# A helical minibinder against the mixed acidic and nonpolar face of YaeO

The binding site on YaeO, the Rho-specific inhibitor of transcription termination from Planctobacterium marinum, places acidic side chains right beside exposed nonpolar ones. A binder must cover the nonpolar surface without leaving the neighbouring charges buried and unpaired. All structures and binding outcomes here are predictions made by computer, not measurements.

Target sequence: MLSCDLHDYLEIICMFHYEVSITLKNDTDIDGKALDVGLNAERQEVLTLESKSGIEAVLVEQIKLIEVLTPGARFKQVSLV

Starting binder, 86 residues: GLEELRRAFERFLRENPELAAELSDEFFRKAREVFRVAGDVDRALDLVRELRNRVRGLEAERVGDPEVKELRHILREIQKHLLEMQ

Structure prediction before any mutation:
């Protein structure tokens, strides 16, 4: 279950539109600008990114690490596992 | 600034009375407190996080509701402004 502190980190990357590198639990990486976080129709938490290939939706439950690439950001990384 | 965000927040709820009716007196009391204690940024941030958590719970009950989503985004802008004041 996603904690209040972890959800706050997701809100922050979206409110400041930070460029991030997302590492999934299957060790795939997705890079992009954080756009929004919210629920999909299945009530799963989704992080929406703008990547070079377009808009990507990532299930928060599949994320293990978020690294912030934007210089001067409020934090450098957060582990979701 | 923060006064503009307060007016946008109050206008949005006035224009969406069915949504406003889903929110408690405690929600509105905390919302007024956020703007009243603007000089105490840490306290205001704690309050806005509580408001956001309540709206997140409402969104879970009404997935896809554009009015709930907009309220969430207004609270996000308020939080962003407060963080920038730190």
């Amino acid at each position: 279950m996603l904690s209040c502190d972890l959800h706050d980190y997701l809100e922050i990357i979206c409110m400041f539109h930070y460029e991030v590198s997302i590492t999934l639990k299957n060790d795939t990486d997705i890079d992009g600008k954080a756009l929004d976080v919210g629920l999909n129709a299945e009530r799963q938490e989704v992080l929406t990114l703008e990547s070079k290939s377009g808009i990507e939706a990532v299930l928060v439950e599949q994320i293990k690490l978020i690294e912030v690439l934007t210089p001067g950001a409020r934090f450098k990384q957060v582990s979701l596992v | 600034g923060l006064e503009e965000l307060r007016r946008a927040f109050e206008r949005f709820l006035r224009e969406n009375p069915e949504l406003a009716a889903e929110l408690s007196d405690e929600f509105f009391r905390k919302a007024r407190e956020v703007f009243r204690v603007a000089g105490d940024v840490d306290r205001a941030l704690d309050l806005v996080r509580e408001l956001r958590n309540r709206v997140r719970g409402l969104e879970a009950e009404r997935v896809g509701d554009p009015e709930v989503k907009e309220l969430r985004h207004i609270l996000r802008e308020i939080q962003k402004h407060l963080l920038e004041m730190q």

The binder meets the site mainly through helices 4 and 5. Each step introduces one or more mutations into the reference, the best design up to that point, and is compared with it.

## The acidic centre

In step 1, p.Arg76His causes a large predicted loss. Binder Arg76 forms salt bridges with target Glu11 and Asp36 and rests against Met15, whereas the variant cannot be placed reliably. Histidine is shorter and mostly neutral, so it probably cannot span the acids.

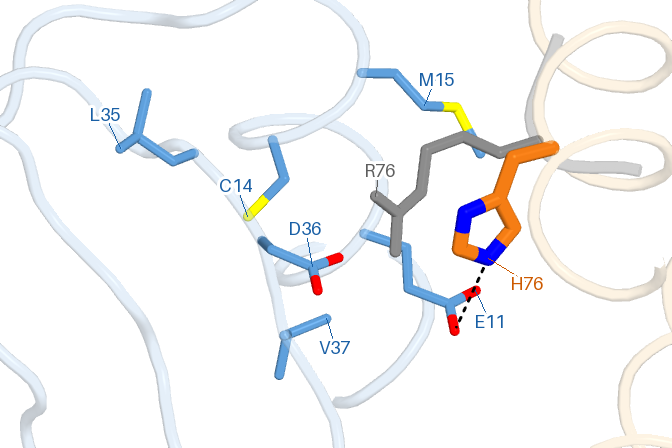
Binder p.Arg76His near Glu11, Met15 and Asp36, with the old side chain in gray, the new one in orange and target residues in blue. Here and below, any dashes link polar atoms that lie close in one sampled model; the text goes by what most predictions agree on, which may be fewer bonds.

Step 2, p.Arg76Lys/p.Gln79Glu, is predicted to bind much more weakly. Lys76 keeps the salt bridges but packs against target Glu11 instead of Met15. Glu79 loses the glutamine's hydrogen bond to target Asp8 and brings negative charge near that acid. Either mutation could be responsible, and the reference is unchanged.

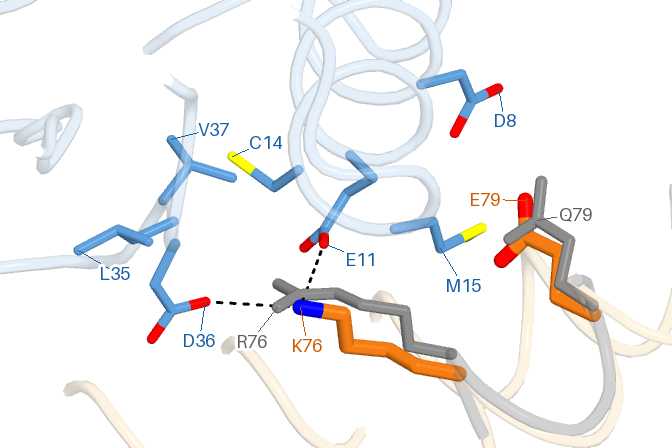
Binder p.Arg76Lys/p.Gln79Glu with target Asp8, Glu11, Met15 and Asp36.

## The target's N-terminus and strand edge

With p.Ala60Tyr, step 3 outperforms the reference in silico and replaces it. Alanine offers only a backbone hydrogen bond to target Arg43. Tyrosine keeps this, lays its ring against Met1 and Leu39, and hydrogen-bonds to Glu45. Binder Arg56 also gains contact with target Met1 and the Leu2 backbone. The ring appears to fill vacant space and help secure the target's N-terminus.

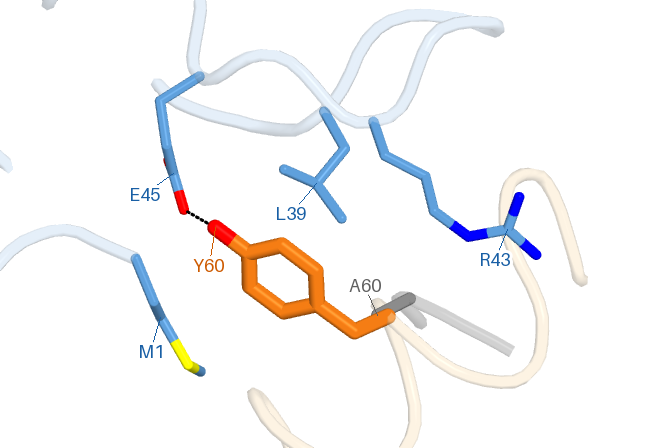
Binder p.Ala60Tyr among target Met1, Leu39, Arg43 and Glu45.

Step 4, p.Tyr60Phe, leaves predicted binding about the same. The hydrogen bond to target Glu45 disappears while the other contacts persist, suggesting that the ring matters more than the hydroxyl. Tyr60 stays in the reference.

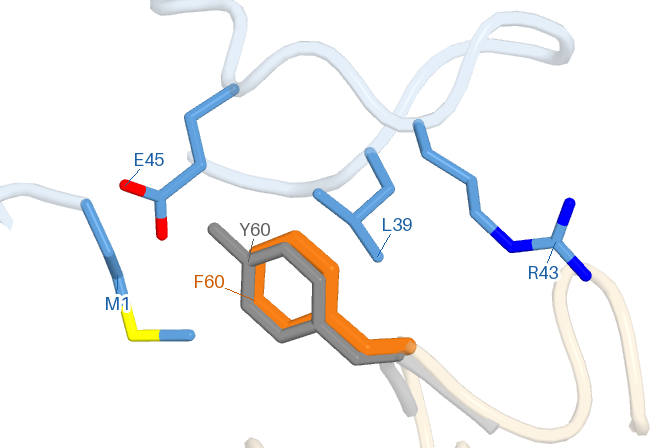
Binder p.Tyr60Phe beside target Met1, Leu39, Arg43 and Glu45.

For p.Glu61Gln in step 5, the prediction is essentially level, and the mutation is not adopted. Both side chains only graze target Arg43, so the charge here seems to contribute little.

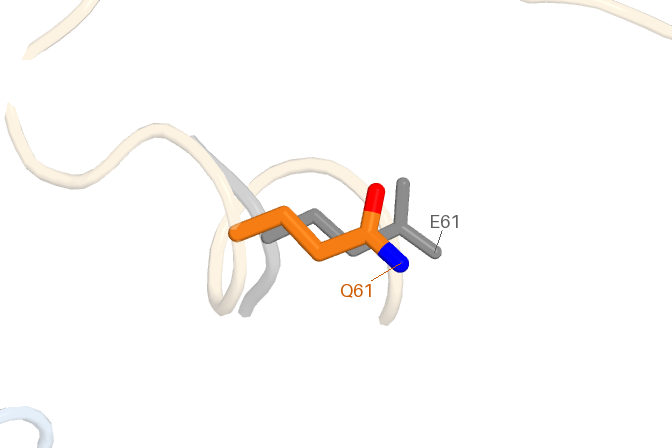
Binder p.Glu61Gln, with no target residue near enough to draw.

## Polar and nonpolar contacts along helices 4 and 5

Step 6, p.Gln86Phe, underperforms in silico. The binder's terminal glutamine hydrogen-bonds to target Arg74, while phenylalanine finds no lasting contact. The mutation apparently gives up a polar link without burying anything in return.

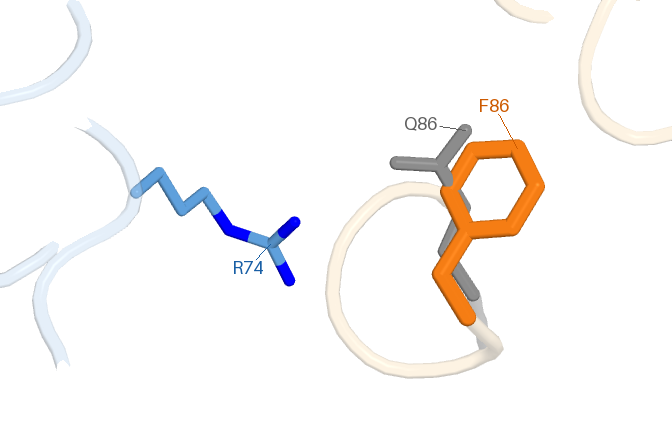
Binder p.Gln86Phe and target Arg74.

A predicted loss follows p.Arg56Lys in step 7. Lysine keeps the salt bridge to target Glu45 and the packing on His7, to which it also hydrogen-bonds, but releases Met1 and the Leu2 backbone. Binder Tyr60 loses Met1 and Glu45, and Asn53 loses Cys4. Charge alone seems insufficient, as arginine's broad guanidinium group may organise this whole corner.

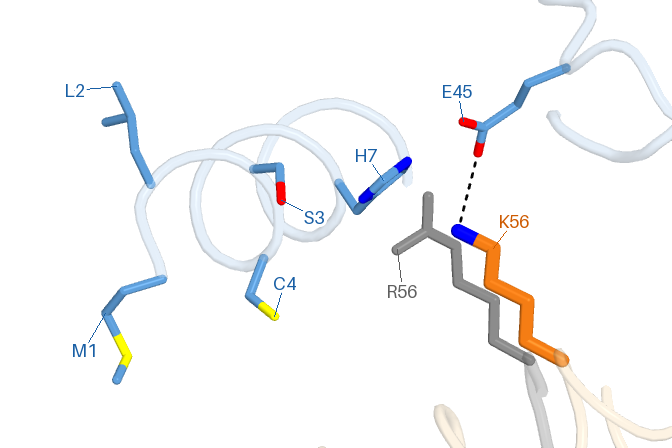
Binder p.Arg56Lys with target Met1, Leu2, His7 and Glu45.

In step 8, p.Glu84Phe is predicted to bind more weakly. Old and new side chains both lie against target Phe16, so the ring gains no new partner, and binder Lys80 slips off Met15. These contacts only partly explain the result.

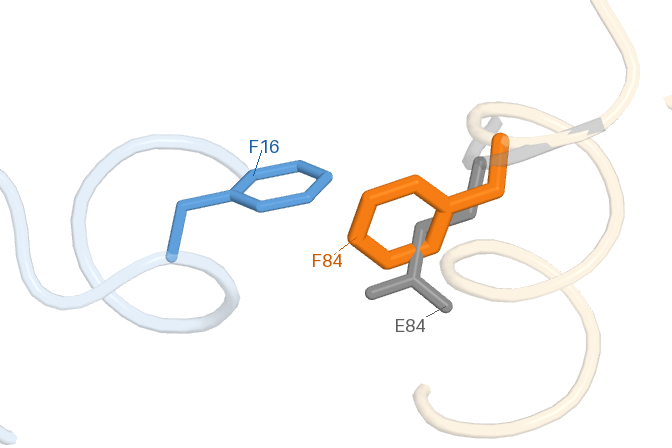
Binder p.Glu84Phe next to target Phe16.

Step 9, p.Arg49Asp/p.Gln86Asp, underperforms by a wide margin in silico and yields no dependable binding geometry. In the reference, binder Arg49 forms a salt bridge with target Asp5, and Gln86 hydrogen-bonds to Arg74. Reversing the charge near Asp5 and Asp8 is plausibly repulsive, but the mutations are not tested separately.

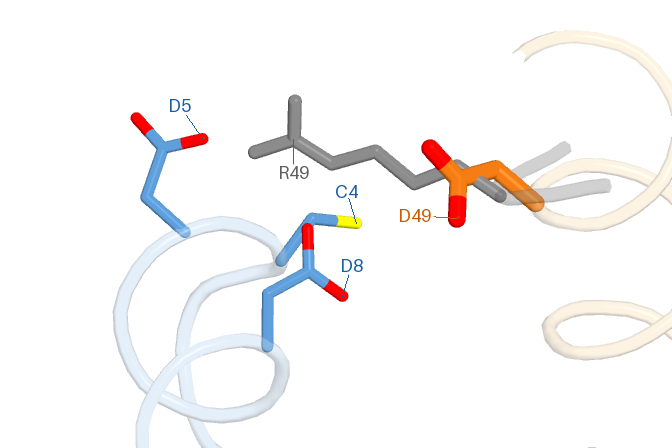
Binder p.Arg49Asp near target Cys4, Asp5 and Asp8.

The p.Arg56Gln mutation of step 10 gives a predicted loss. Glutamine hydrogen-bonds to target His7 but lacks arginine's salt bridge to Glu45 and its hold on Met1 and Leu2. Binder Asn53 and Tyr60 shed the same contacts as with lysine, again suggesting that Arg56 supports its neighbours.

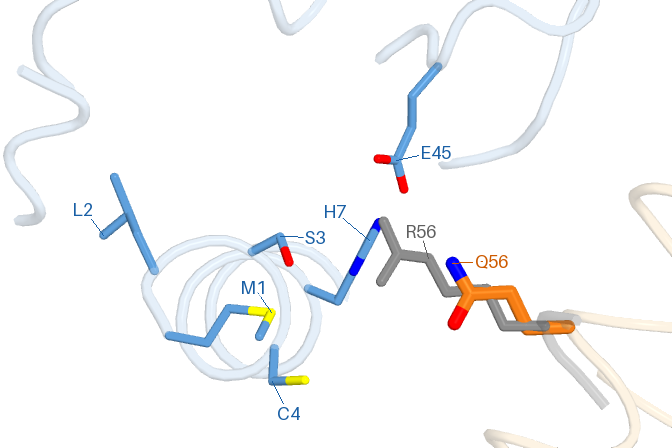
Binder p.Arg56Gln with target Met1, Leu2, His7 and Glu45.

Predicted binding falls sharply in step 11, p.Val63Gln/p.Lys80Trp, and the binder's position becomes uncertain. In the reference, binder Val63 nestles against target Ala41 and Arg43, and Lys80 lies across Met15 and Phe16. A polar replacement for valine or a crowding tryptophan could each disturb the fit.

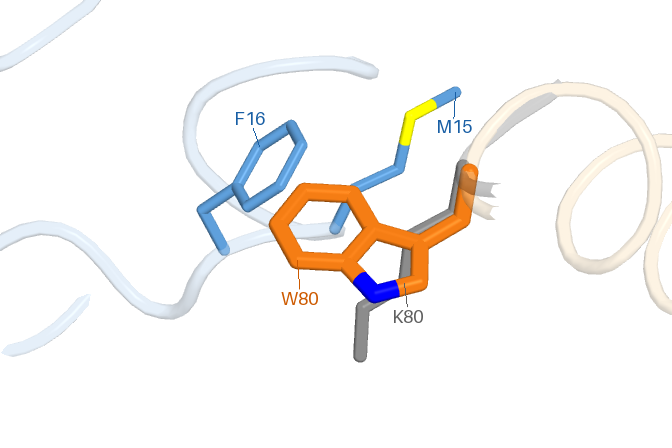
Binder p.Lys80Trp, laid onto the earlier design's pose, beside target Met15 and Phe16.

## The nonpolar patch, binder scaffold and helix 4

Step 12, p.Leu83Phe, is predicted to bind more tightly and becomes the reference. Like leucine, phenylalanine contacts target Ile12, Phe16 and Arg74, and it also reaches Met15, although the backbone hydrogen bond to Arg74 is lost. Elsewhere, binder His73 gains a hydrogen bond to target Asp36, while Asn53 and Glu84 lose packing. The flat ring probably covers this patch more fully.

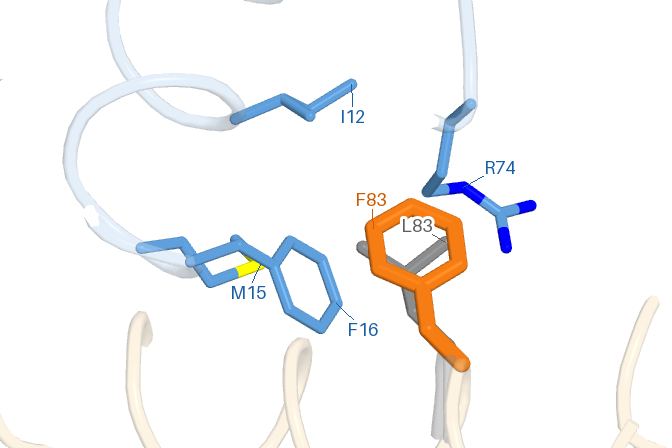
Binder p.Leu83Phe against target Ile12, Met15, Phe16 and Arg74.

With p.Phe9Leu, step 13 underperforms in silico. Neither side chain at this position in binder helix 1 has a persistent target contact, so the interface offers no explanation. The smaller residue may support the binder's own fold less well.

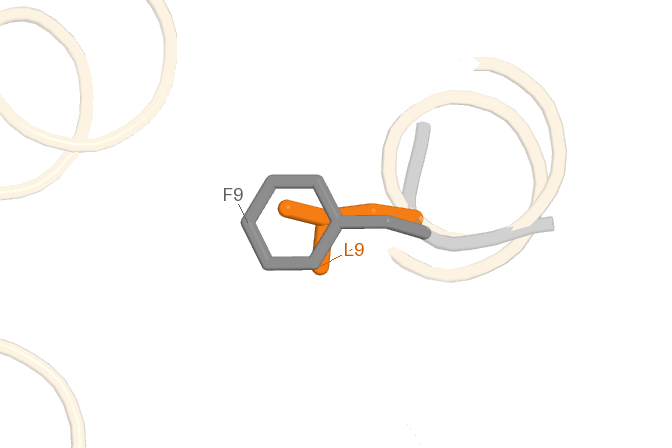
Binder p.Phe9Leu, with no target residue within drawing range.

Step 14, p.Gln79Thr/p.Lys80Glu, brings a predicted gain, and both mutations are carried forward. Thr79 keeps the glutamine's packing on target Met15, while Glu80 only brushes Met15 and Phe16, where lysine packed. Binder Arg52 gains a salt bridge to target Glu11, Arg76 packs against that same acid, and Asn53 returns to Cys4. Meanwhile, the links from binder Arg49 to Asp8, His73 to Asp36 and Phe83 to Met15 lapse. The helices may settle more favourably around Glu11, but neither mutation can be credited alone.

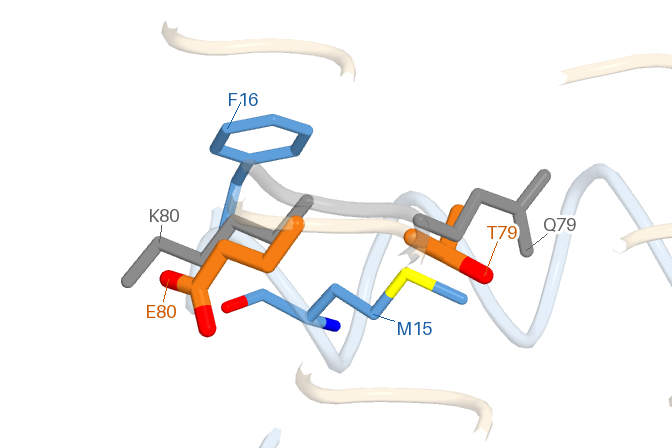
Binder p.Gln79Thr/p.Lys80Glu with target Met15 and Phe16.

A large predicted loss accompanies p.Glu59Asp in step 15. Binder Glu59 makes only glancing contact with target Gly38 and Leu39, and aspartate with Leu39 alone. So small a difference does not account for the outcome, although aspartate's lower helix propensity might unsettle helix 4.

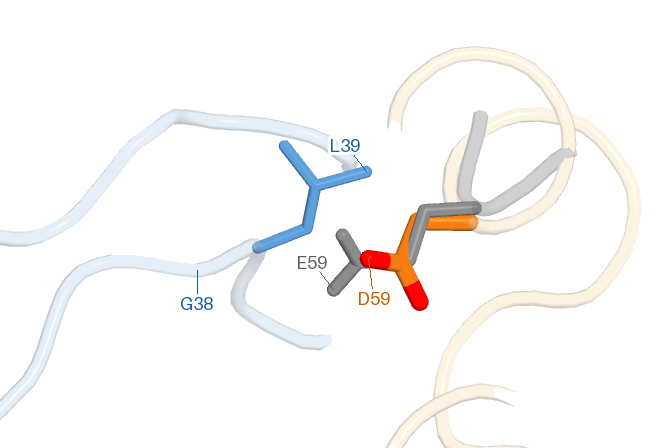
Binder p.Glu59Asp near target Gly38 and Leu39.

In step 16, p.Arg56Met is predicted to bind far more weakly, with no trustworthy placement on the target. Methionine is long, but it can replace neither the salt bridge to target Glu45 nor the hydrogen bond to the Leu2 backbone. Together with lysine and glutamine, it points to a need for arginine's combination of reach, charge and hydrogen-bond donors.

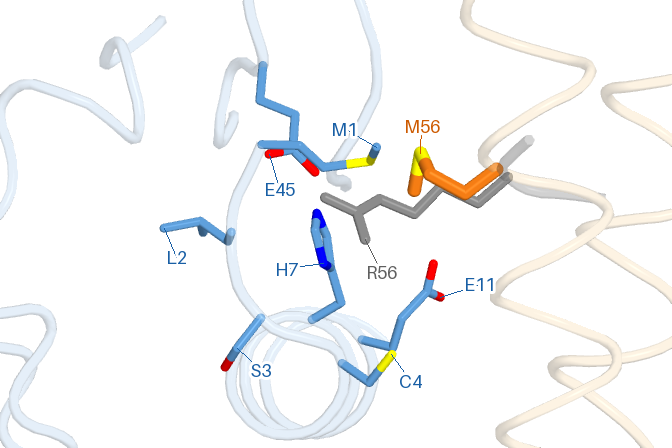
Binder p.Arg56Met with target Leu2, His7 and Glu45.

Step 17, p.Phe83Trp, underperforms heavily in silico. Tryptophan touches the same target residues as phenylalanine, Ile12, Phe16 and Arg74, so the contacts do not reveal the cause. The larger ring may exceed the space available.

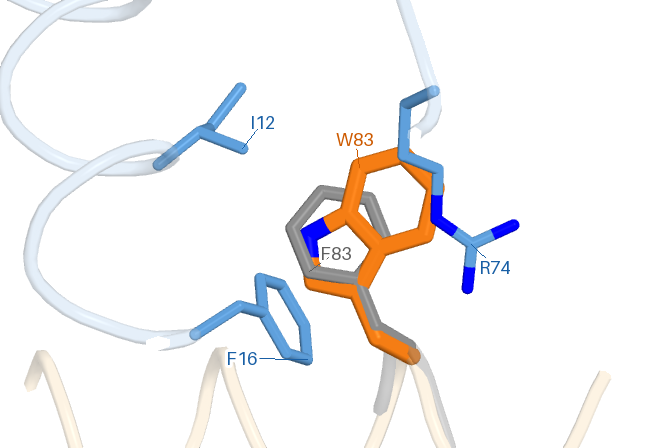
Binder p.Phe83Trp against target Ile12, Phe16 and Arg74.

## The resulting complex

The best design is that of step 14, carrying p.Ala60Tyr/p.Gln79Thr/p.Lys80Glu/p.Leu83Phe. It far outperforms the starting binder in silico, and its interface is modelled with confidence.

Final sequence: GLEELRRAFERFLRENPELAAELSDEFFRKAREVFRVAGDVDRALDLVRELRNRVRGLEYERVGDPEVKELRHILREITEHLFEMQ

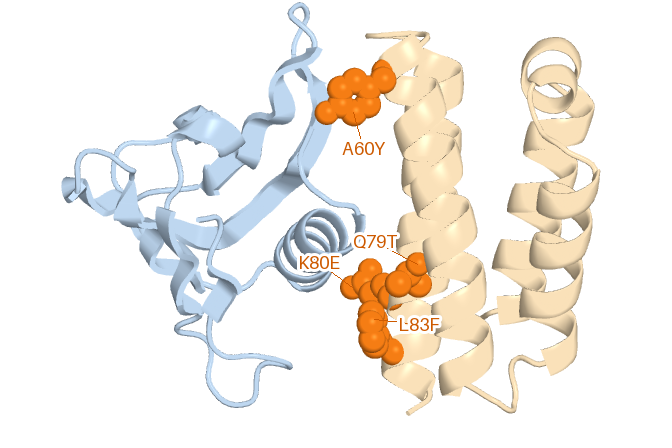
The whole final complex, with the target in pale blue, the binder in pale orange and side chains that differ from the start as orange spheres.

## What the site asks of a binder

The predictions favor arginines facing the target's acids. Binder Arg56 ties together Glu45, His7 and the Leu2 backbone, and Arg76 spans Glu11 and Asp36. Binder Arg52 and Arg72, which no step varies, add salt bridges to Asp8 and Glu11 and to Asp36, respectively, while Arg49 lies against Asp8.

On either side, the predictions favor aromatic rings of suitable size: tyrosine or phenylalanine at binder position 60 over target Met1 and Leu39, and phenylalanine at 83 over Ile12, Phe16 and Arg74. Binder Thr79 with Glu80 is favored as a pair beside Met15, and polar Gln86 suits target Arg74.

The models argue against replacing binder Arg56, even with lysine, and against histidine at 76, tryptophan at 83 and phenylalanine at 84 or 86. An acid at 49 or 79 is suspect, though each is seen only alongside another mutation. Binder Phe9 and Glu59 are best retained, since even conservative changes there bring predicted losses despite little or no target contact.